# A nanobody against an Nmd3 N-terminal domain-containing protein

The target is an Nmd3 N-terminal domain-containing protein from an unclassified member of candidate division NC10.

Target sequence: MLPAKARFVRRDKALPSTSPLPDPKPSRDPAICSTCQAVWRKGNWSVDPAIRREVMRWNTPTPAICPACRSTKEGTPTGILYLMGSFLEKNRGEILNLLRNAERAAAAKNPMERIIRIEEDSRYPLVVETTSEKLARRLGRAVSKACGGTLDIRFSREDKLVRVYWRRDAAGRAA

Starting nanobody (VHH): QVQLQESGGGLVQAGGSLRLSCAASGNTFSIMAMGWYRQAPGKEREFVAAIFPIAGTLYADSVKGRFTISRDNAKNTVYLQMNSLKPEDTAVYYCASDFSRYWGQGTQVTVSS

A model of the two together, with the target as the first chain:
């Protein structure tokens, strides 16, 4: 067994001059994300408009950047889903709808779980980056449950990244 | 951060063969999808081949049957065996991990008629 800790080098630890910040909690309560206007209050981020209106009416919240927007701006996903195969090419719209529906369900419980971006190219894998390891797994399982195919989920402690690989080719396709 | 270094490019006559190699740094190679892209002068970079950790390979139609991608996880290296080369295969070939997350510097392949 290789000593995992002896070989684990996180990017932020290995790059002392330009390390990504961990997902910081705001130093003040309330705070507001300057990008998406999610509100930090009582230990939670919220995107509920009523909470945001209340905070803005009674307080001057401190500007901050929420974890989801920080991950997006820095290009530091913690989940990546790769979708490919000829079935994807023929069923792209259905699969995109499944991804968005699964994101909405996850965001209802934790608004910091978001799809960062979807790279769309029908010839190459559809690549989905997420702010959350849990979301990447959920997306892959949702596609696999609805569409079959093969699903492979790999986690790396070294870069704290889940890689989810899904593939399905249409039946009867010649090589 | 993953660093990728391609090698094995060069000049070859049409019908010939070359084998490209891409050495990867880091301990996550065995769980990464690896691939090859190419870019001819004045054209967009295009997909050539990919290999998954356990789910097989994918090839562009233009190279199917002529090119073979493989990997050696013990050496953190991915290979592209290119057979029956044509002048239109002339390009800079780039190794990529996770399809577009990390890129190598490229290696030139020139196929003369």
């Amino acid at each position: 067994m290789l000593p995992a800790k002896a070989r684990f080098v996180r990017r932020d630890k290995a790059l002392p001059s330009t390390s990504p910040l961990p997902d910081p909690k705001p130093s003040r309560d309330p705070a507001i994300c300057s990008t998406c206007q999610a509100v930090w209050r009582k230990g939670n981020w919220s995107v509920d408009p009523a909470i945001r209106r209340e905070v803005m009416r009674w307080n001057t919240p401190t500007p901050a950047i929420c974890p989801a927007c920080r991950s997006t701006k820095e290009g530091t996903p913690t989940g990546i889903l790769y979708l490919m195969g000829s079935f994807l090419e023929k069923n792209r719209g259905e699969i995109l709808n499944l991804l968005r529906n699964a994101e909405r369900a996850a965001a209802a419980k934790n608004p910091m779980e978001r799809i960062i971006r979807i790279e769309e190219d029908s010839r190459y894998p559809l690549v989905v980056e997420t702010t959350s390891e849990k979301l990447a797994r959920r997306l892959g399982r949702a596609v696999s449950k609805a569409c079959g195919g093969t699903l492979d989920i790999r986690f790396s402690r070294e870069d704290k990244l889940v890689r989810v690989y899904w593939r399905r080719d249409a039946a009867g396709r010649a090589a | 951060q993953v660093q990728l270094q391609e090698s094995g490019g060069g000049l070859v006559q049409a019908g010939g063969s070359l084998r490209l190699s891409c050495a990867a740094s880091g301990n996550t190679f065995s769980i990464m999808a690896m691939g090859w892209y190419r870019q001819a002068p004045g054209k967009e970079r295009e997909f050539v081949a990919a290999i998954f950790p356990i789910a097989g390979t994918l090839y562009a139609d233009s190279v199917k049957g002529r090119f073979t991608i493989s990997r050696d996880n013990a050496k953190n290296t991915v290979y592209l065996q290119m057979n029956s080369l044509k002048p239109e295969d002339t390009a800079v070939y780039y190794c990529a991990s996770d399809f577009s997350r990390y890129w190598g510097q490229g290696t030139q392949v020139t196929v003369s008629s």

The site consists mainly of β-strands, where the target's Tyr82, Met84 and Tyr165 lie beside the charged Asp152, Arg154 and Arg163, with loops at the margins. Both chains are numbered sequentially, without an antibody numbering scheme. All structures and outcomes here come from computation, not experiment. Each design is compared with the incumbent, the best design so far, from which it is made.

## A33V

A33V, in CDR1, comes out behind the starting design in the prediction. The backbone of Ala33 hydrogen-bonds to target Tyr165, whereas the valine design has no reliable placement. A branched side chain may be too bulky where the chains approach so closely.

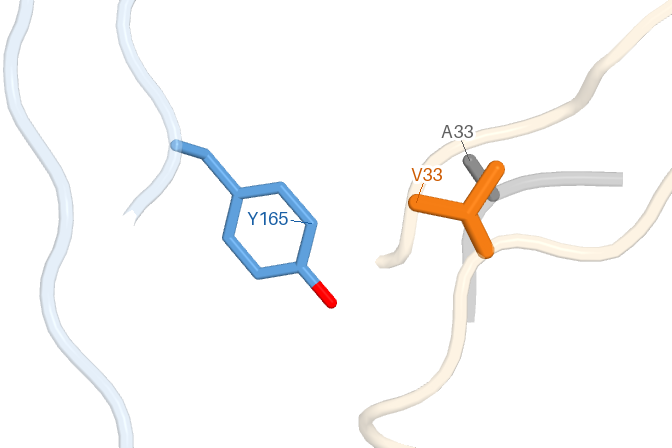
A33V beside target Tyr165, with the old side chain gray, the new one orange and the target blue. The close-ups each come from a single predicted structure, whose polar contacts are dashed; some don't hold up in repeat predictions, and the text doesn't count them.

## D98F

In CDR3, D98F is predicted to be damaging. Asp98 forms a salt bridge with target Arg163 and both rests against and hydrogen-bonds to target Tyr82. Phenylalanine can supply neither polar interaction, which may be why the binding mode becomes uncertain.

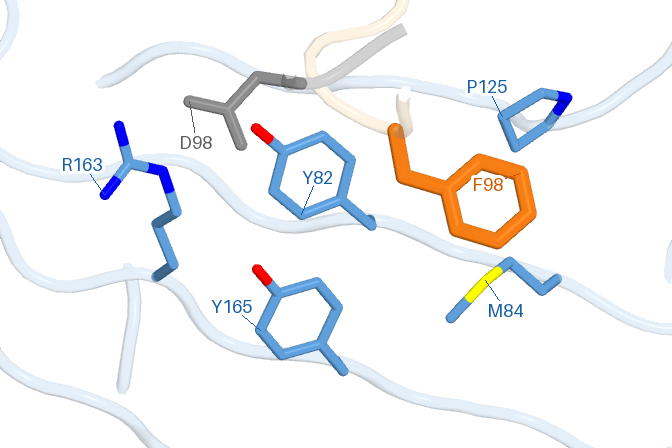
D98F with target Tyr82, Met84, Pro125, Arg163 and Tyr165.

## T57A

The CDR2 edit T57A is predicted to be tolerated, without gain, and is not kept. Thr57 only grazes target Arg167; in a shifted pose, Ala57 hydrogen-bonds to it through the backbone. The threonine side chain seems to contribute little.

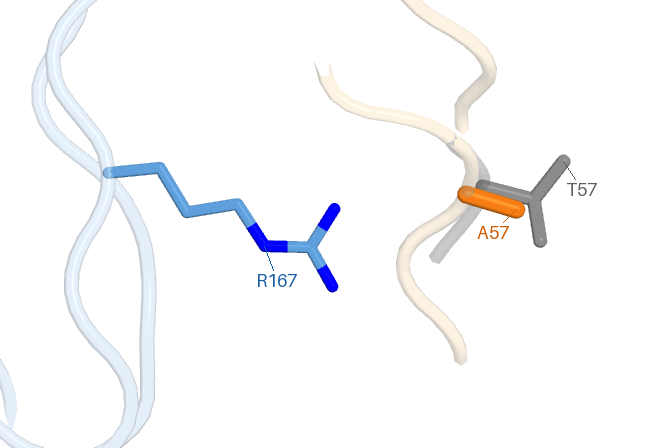
T57A with target Arg167.

## R101K

R101K, in CDR3, is inferior by the score. Arg101 merely brushes target Pro77, Ile80 and Leu161, yet lysine leaves the complex poorly defined. These light contacts do not explain the loss, but positive charge alone appears insufficient.

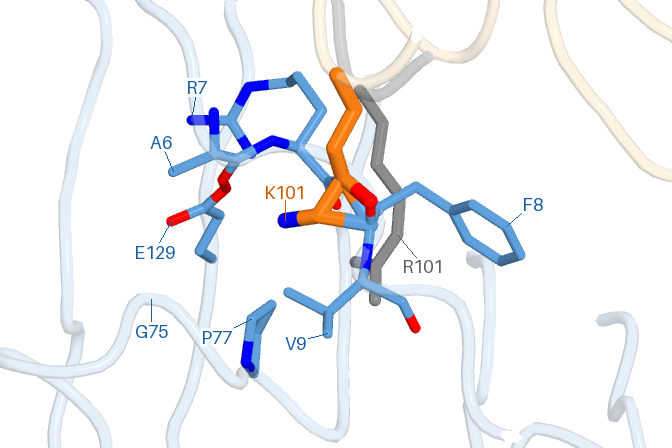
R101K with target residues including Gly75, Pro77 and Glu129.

## P53Y

With P53Y in CDR2, the design falls behind in the prediction. Pro53 lies against target Tyr165, and no dependable pose emerges with tyrosine. Proline's compact ring may both fit this surface and hold the loop in shape.

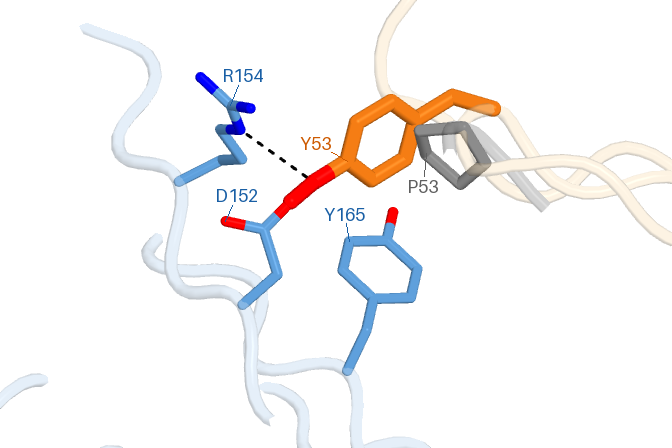
P53Y with target Asp152, Arg154 and Tyr165.

## D98G

D98G, in CDR3, is inferior by the score. Glycine removes the side chain that engages target Tyr82 and Arg163, and the nanobody's position becomes doubtful. Since both a large and a minimal replacement lose, the missing carboxylate is the likely common cause.

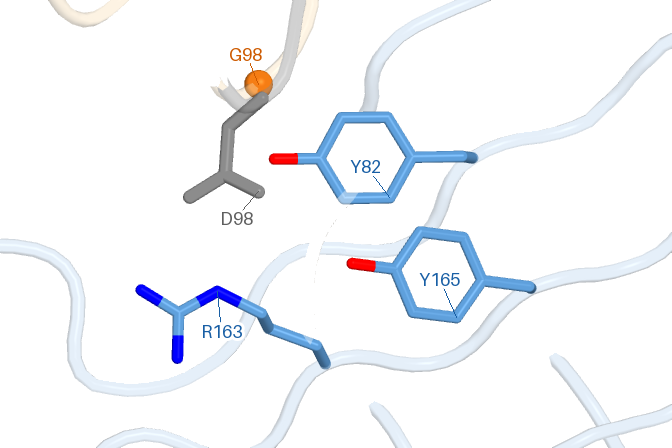
D98G laid onto the earlier design's pose, with target Tyr82, Arg163 and Tyr165.

## I54F

I54F, in CDR2, is predicted to be advantageous. Ile54 contacts target Asp152, while Phe54 keeps that contact and also reaches Arg154. A flat ring can lie along an arginine side chain, which plausibly accounts for the gain. This design replaces the start as the incumbent.

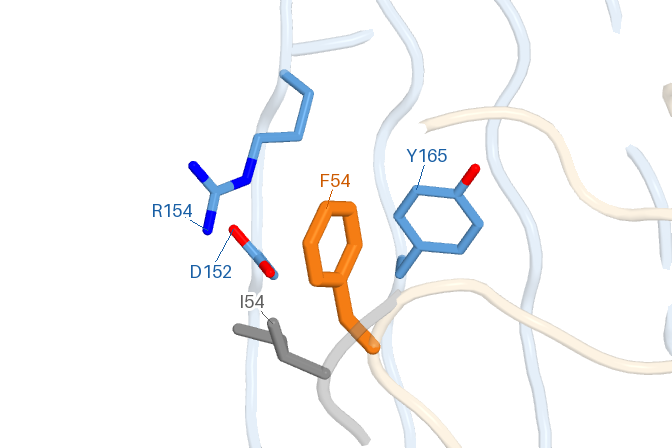
I54F with target Asp152, Arg154 and Tyr165.

## I31W

The CDR1 edit I31W comes out far behind in the prediction. Ile31 sits against target Ser156, its backbone hydrogen-bonded to Tyr165. The tryptophan design finds no convincing fit, perhaps because the large indole prevents that close approach.

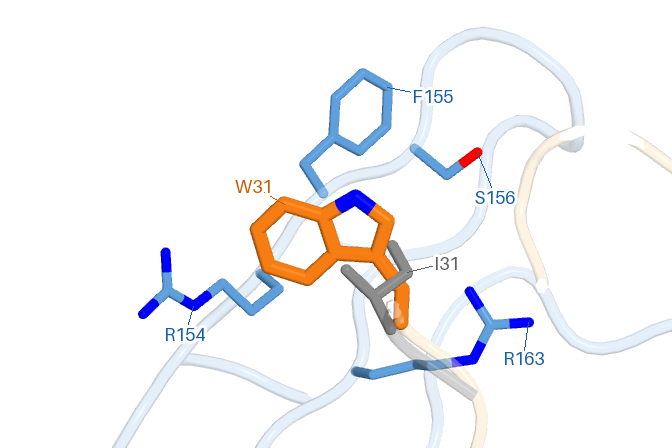
I31W laid onto the earlier design's pose, with target Arg154, Phe155, Ser156 and Arg163.

## F54Y

F54Y, in CDR2, is predicted to be damaging, so phenylalanine stays. Phe54 lies against target Asp152 and Arg154, but one added hydroxyl makes the pose unreliable. Despite the polar neighbours, that group may lack room or shed water without finding a partner.

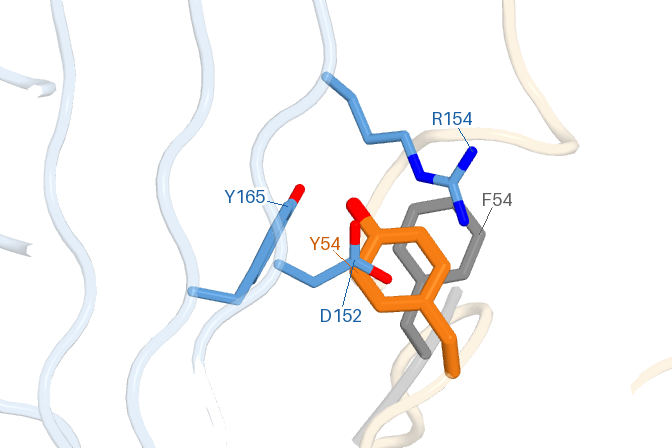
F54Y with target Asp152, Arg154 and Tyr165.

## R101D

R101D reverses a CDR3 charge and is greatly inferior by the score. In the incumbent, Arg101 contacts target Ile80 and sits near the similarly charged Arg163. Aspartate might be expected to relieve that repulsion, but no credible complex results. Arginine's length and guanidinium group may outweigh its electrostatic cost.

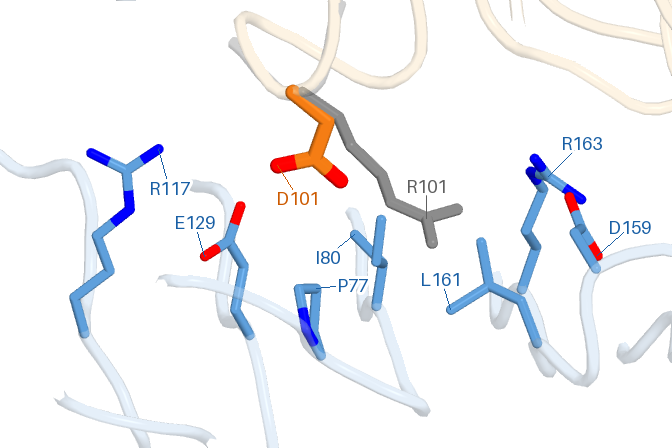
R101D laid onto the earlier design's pose, with target residues including Ile80, Glu129, Asp159 and Arg163.

## S100R

S100R, in CDR3, comes out ahead in the prediction. Ser100 hydrogen-bonds to target Arg117, whereas Arg100 forms a salt bridge with Glu119 in a target loop. The pose shifts, and the binder's Arg101 is no longer close to target Arg163. Both electrostatic changes may help. The incumbent is now I54F+S100R.

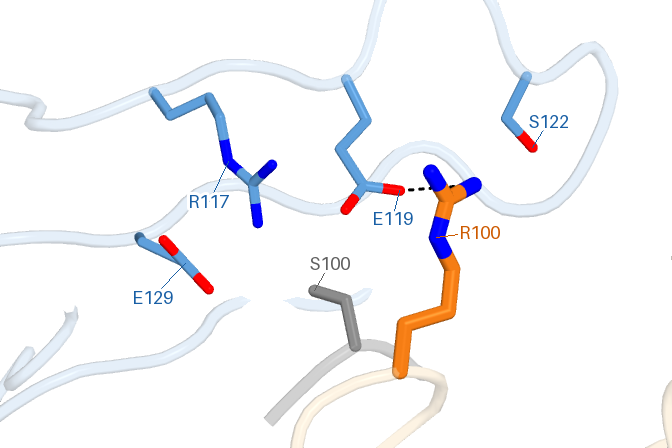
S100R with target Arg117, Glu119, Ser122 and Glu129.

## I31N

In CDR1, I31N comes out about level in the prediction and is not carried forward. Like isoleucine, Asn31 contacts target Arg154 and makes a backbone hydrogen bond to Tyr165. As the nanobody moves, Asn31 also bonds to the backbone of target Phe155, and the binder's Thr28 takes over the contact with target Ser156. These exchanges appear to balance.

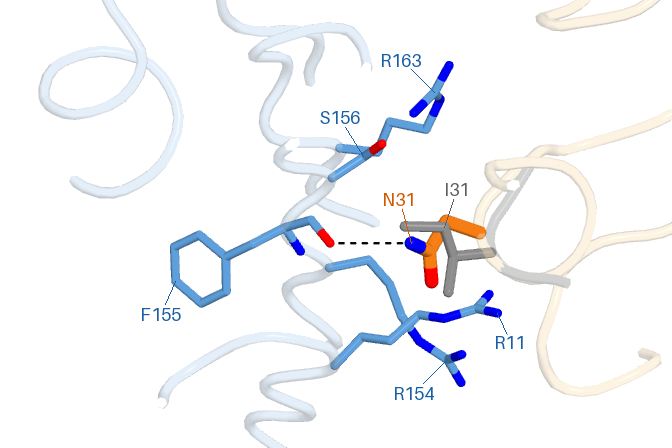
I31N with target residues including Arg154, Phe155 and Ser156.

## R101Q

The CDR3 edit R101Q is predicted to be severely damaging. Arg101 now rests on target Pro77, while the glutamine design cannot be placed with assurance. With positive, negative and neutral replacements all behind, something particular to arginine seems to matter, though its contacts do not reveal what.

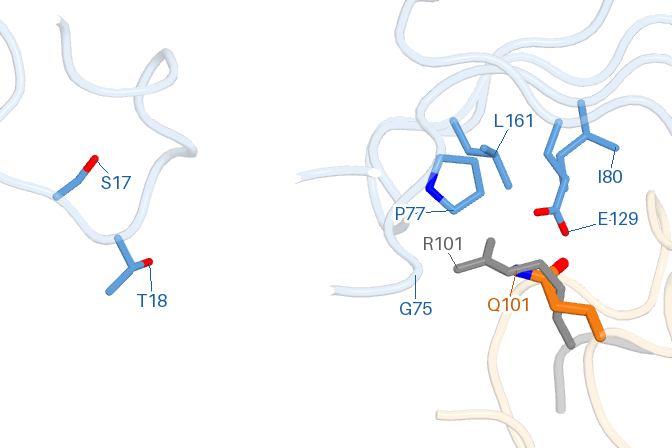
R101Q with target residues including Pro77, Ile80, Glu129 and Leu161.

## T57P

By the score, T57P in CDR2 is inferior. The backbone of Thr57 hydrogen-bonds to target Arg167 in the incumbent. Pro57 makes no lasting contact, and in the altered pose the binder's Gly56 bonds to Arg167 instead. Because alanine is tolerated, proline's rigidity or missing amide hydrogen is the likelier problem.

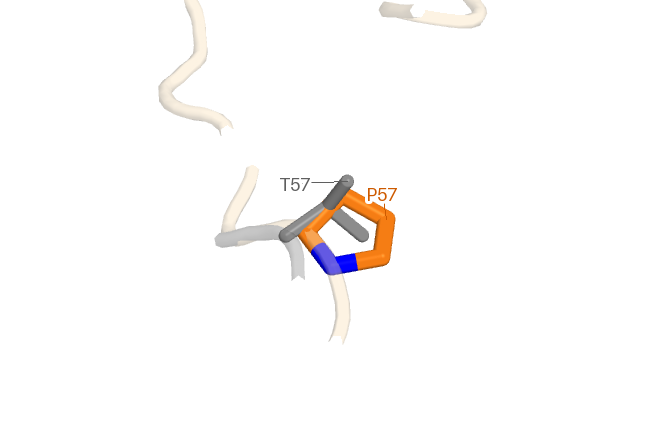
T57P, with no target residue near enough to be drawn.

## M32N

M32N, in CDR1, puts the design far behind in the prediction. Met32 only skims target Arg163 and Tyr165, whereas Asn32 hydrogen-bonds to Arg163. The interface rearranges: binder Arg101 gains a salt bridge with target Glu129, binder Phe99 exchanges target Val127 for Met84, and binder Leu58 leaves target Pro125. The new polar bonds may not repay the lost nonpolar packing, but the contacts do not clearly explain so large a loss.

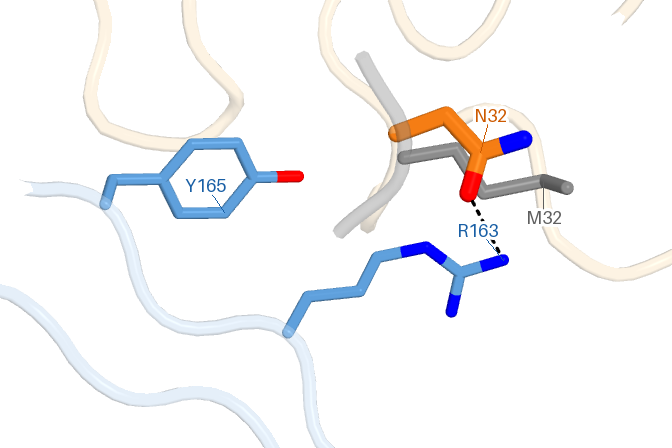
M32N with target Arg163 and Tyr165.

## F99W

F99W, in CDR3, is superior by the score and joins the incumbent. Phe99 lies against target Tyr82, Tyr124, Pro125 and Val127. In an adjusted pose, Trp99 retains all but Tyr124 and hydrogen-bonds to target Glu119. The indole seems suited to this patch, offering a broad nonpolar face and an NH for the acidic rim.

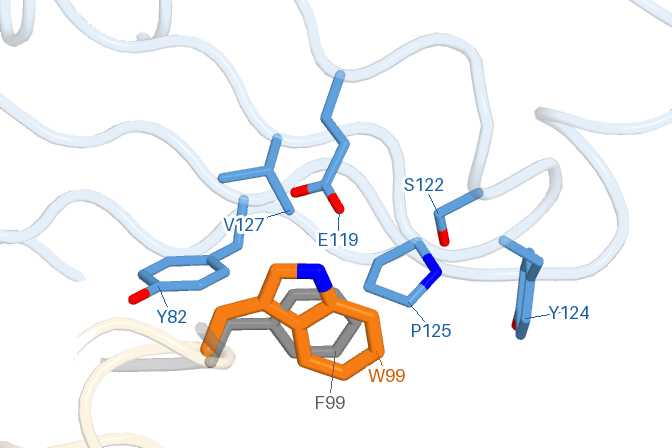
F99W with target Tyr82, Glu119, Ser122, Tyr124, Pro125 and Val127.

## The resulting design

The best design is I54F+F99W+S100R. It comes out far ahead of the start in the prediction, with moderate confidence in its modelled interface.

Final sequence: QVQLQESGGGLVQAGGSLRLSCAASGNTFSIMAMGWYRQAPGKEREFVAAIFPFAGTLYADSVKGRFTISRDNAKNTVYLQMNSLKPEDTAVYYCASDWRRYWGQGTQVTVSS

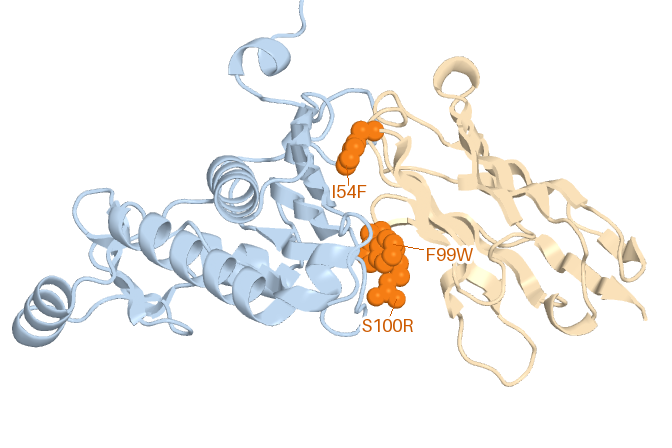
The final complex, with the target pale blue, the binder pale orange and side chains that differ from the start as orange spheres.

## What the target asks of a binder

The predictions favor a close approach to target Tyr165, through backbone hydrogen bonds from binder positions 31 and 33 and packing by Phe52 and Pro53. Position 31 accepts medium-sized isoleucine or asparagine, while 33 does better with small alanine. Binder Met32 and the carboxylate of Asp98 engage target Arg163.

Around this core, they favor phenylalanine at 54 beside target Asp152, and tryptophan at 99 over target Tyr82, Pro125 and Val127. Arginine at 100 joins Trp99 in engaging target Glu119, and arginine at 101 is worth keeping despite its modest contacts.

They disfavor bulky replacements at 31, 33 and 53, asparagine at 32, a ring hydroxyl at 54, proline at 57, and the loss of Asp98 or Arg101.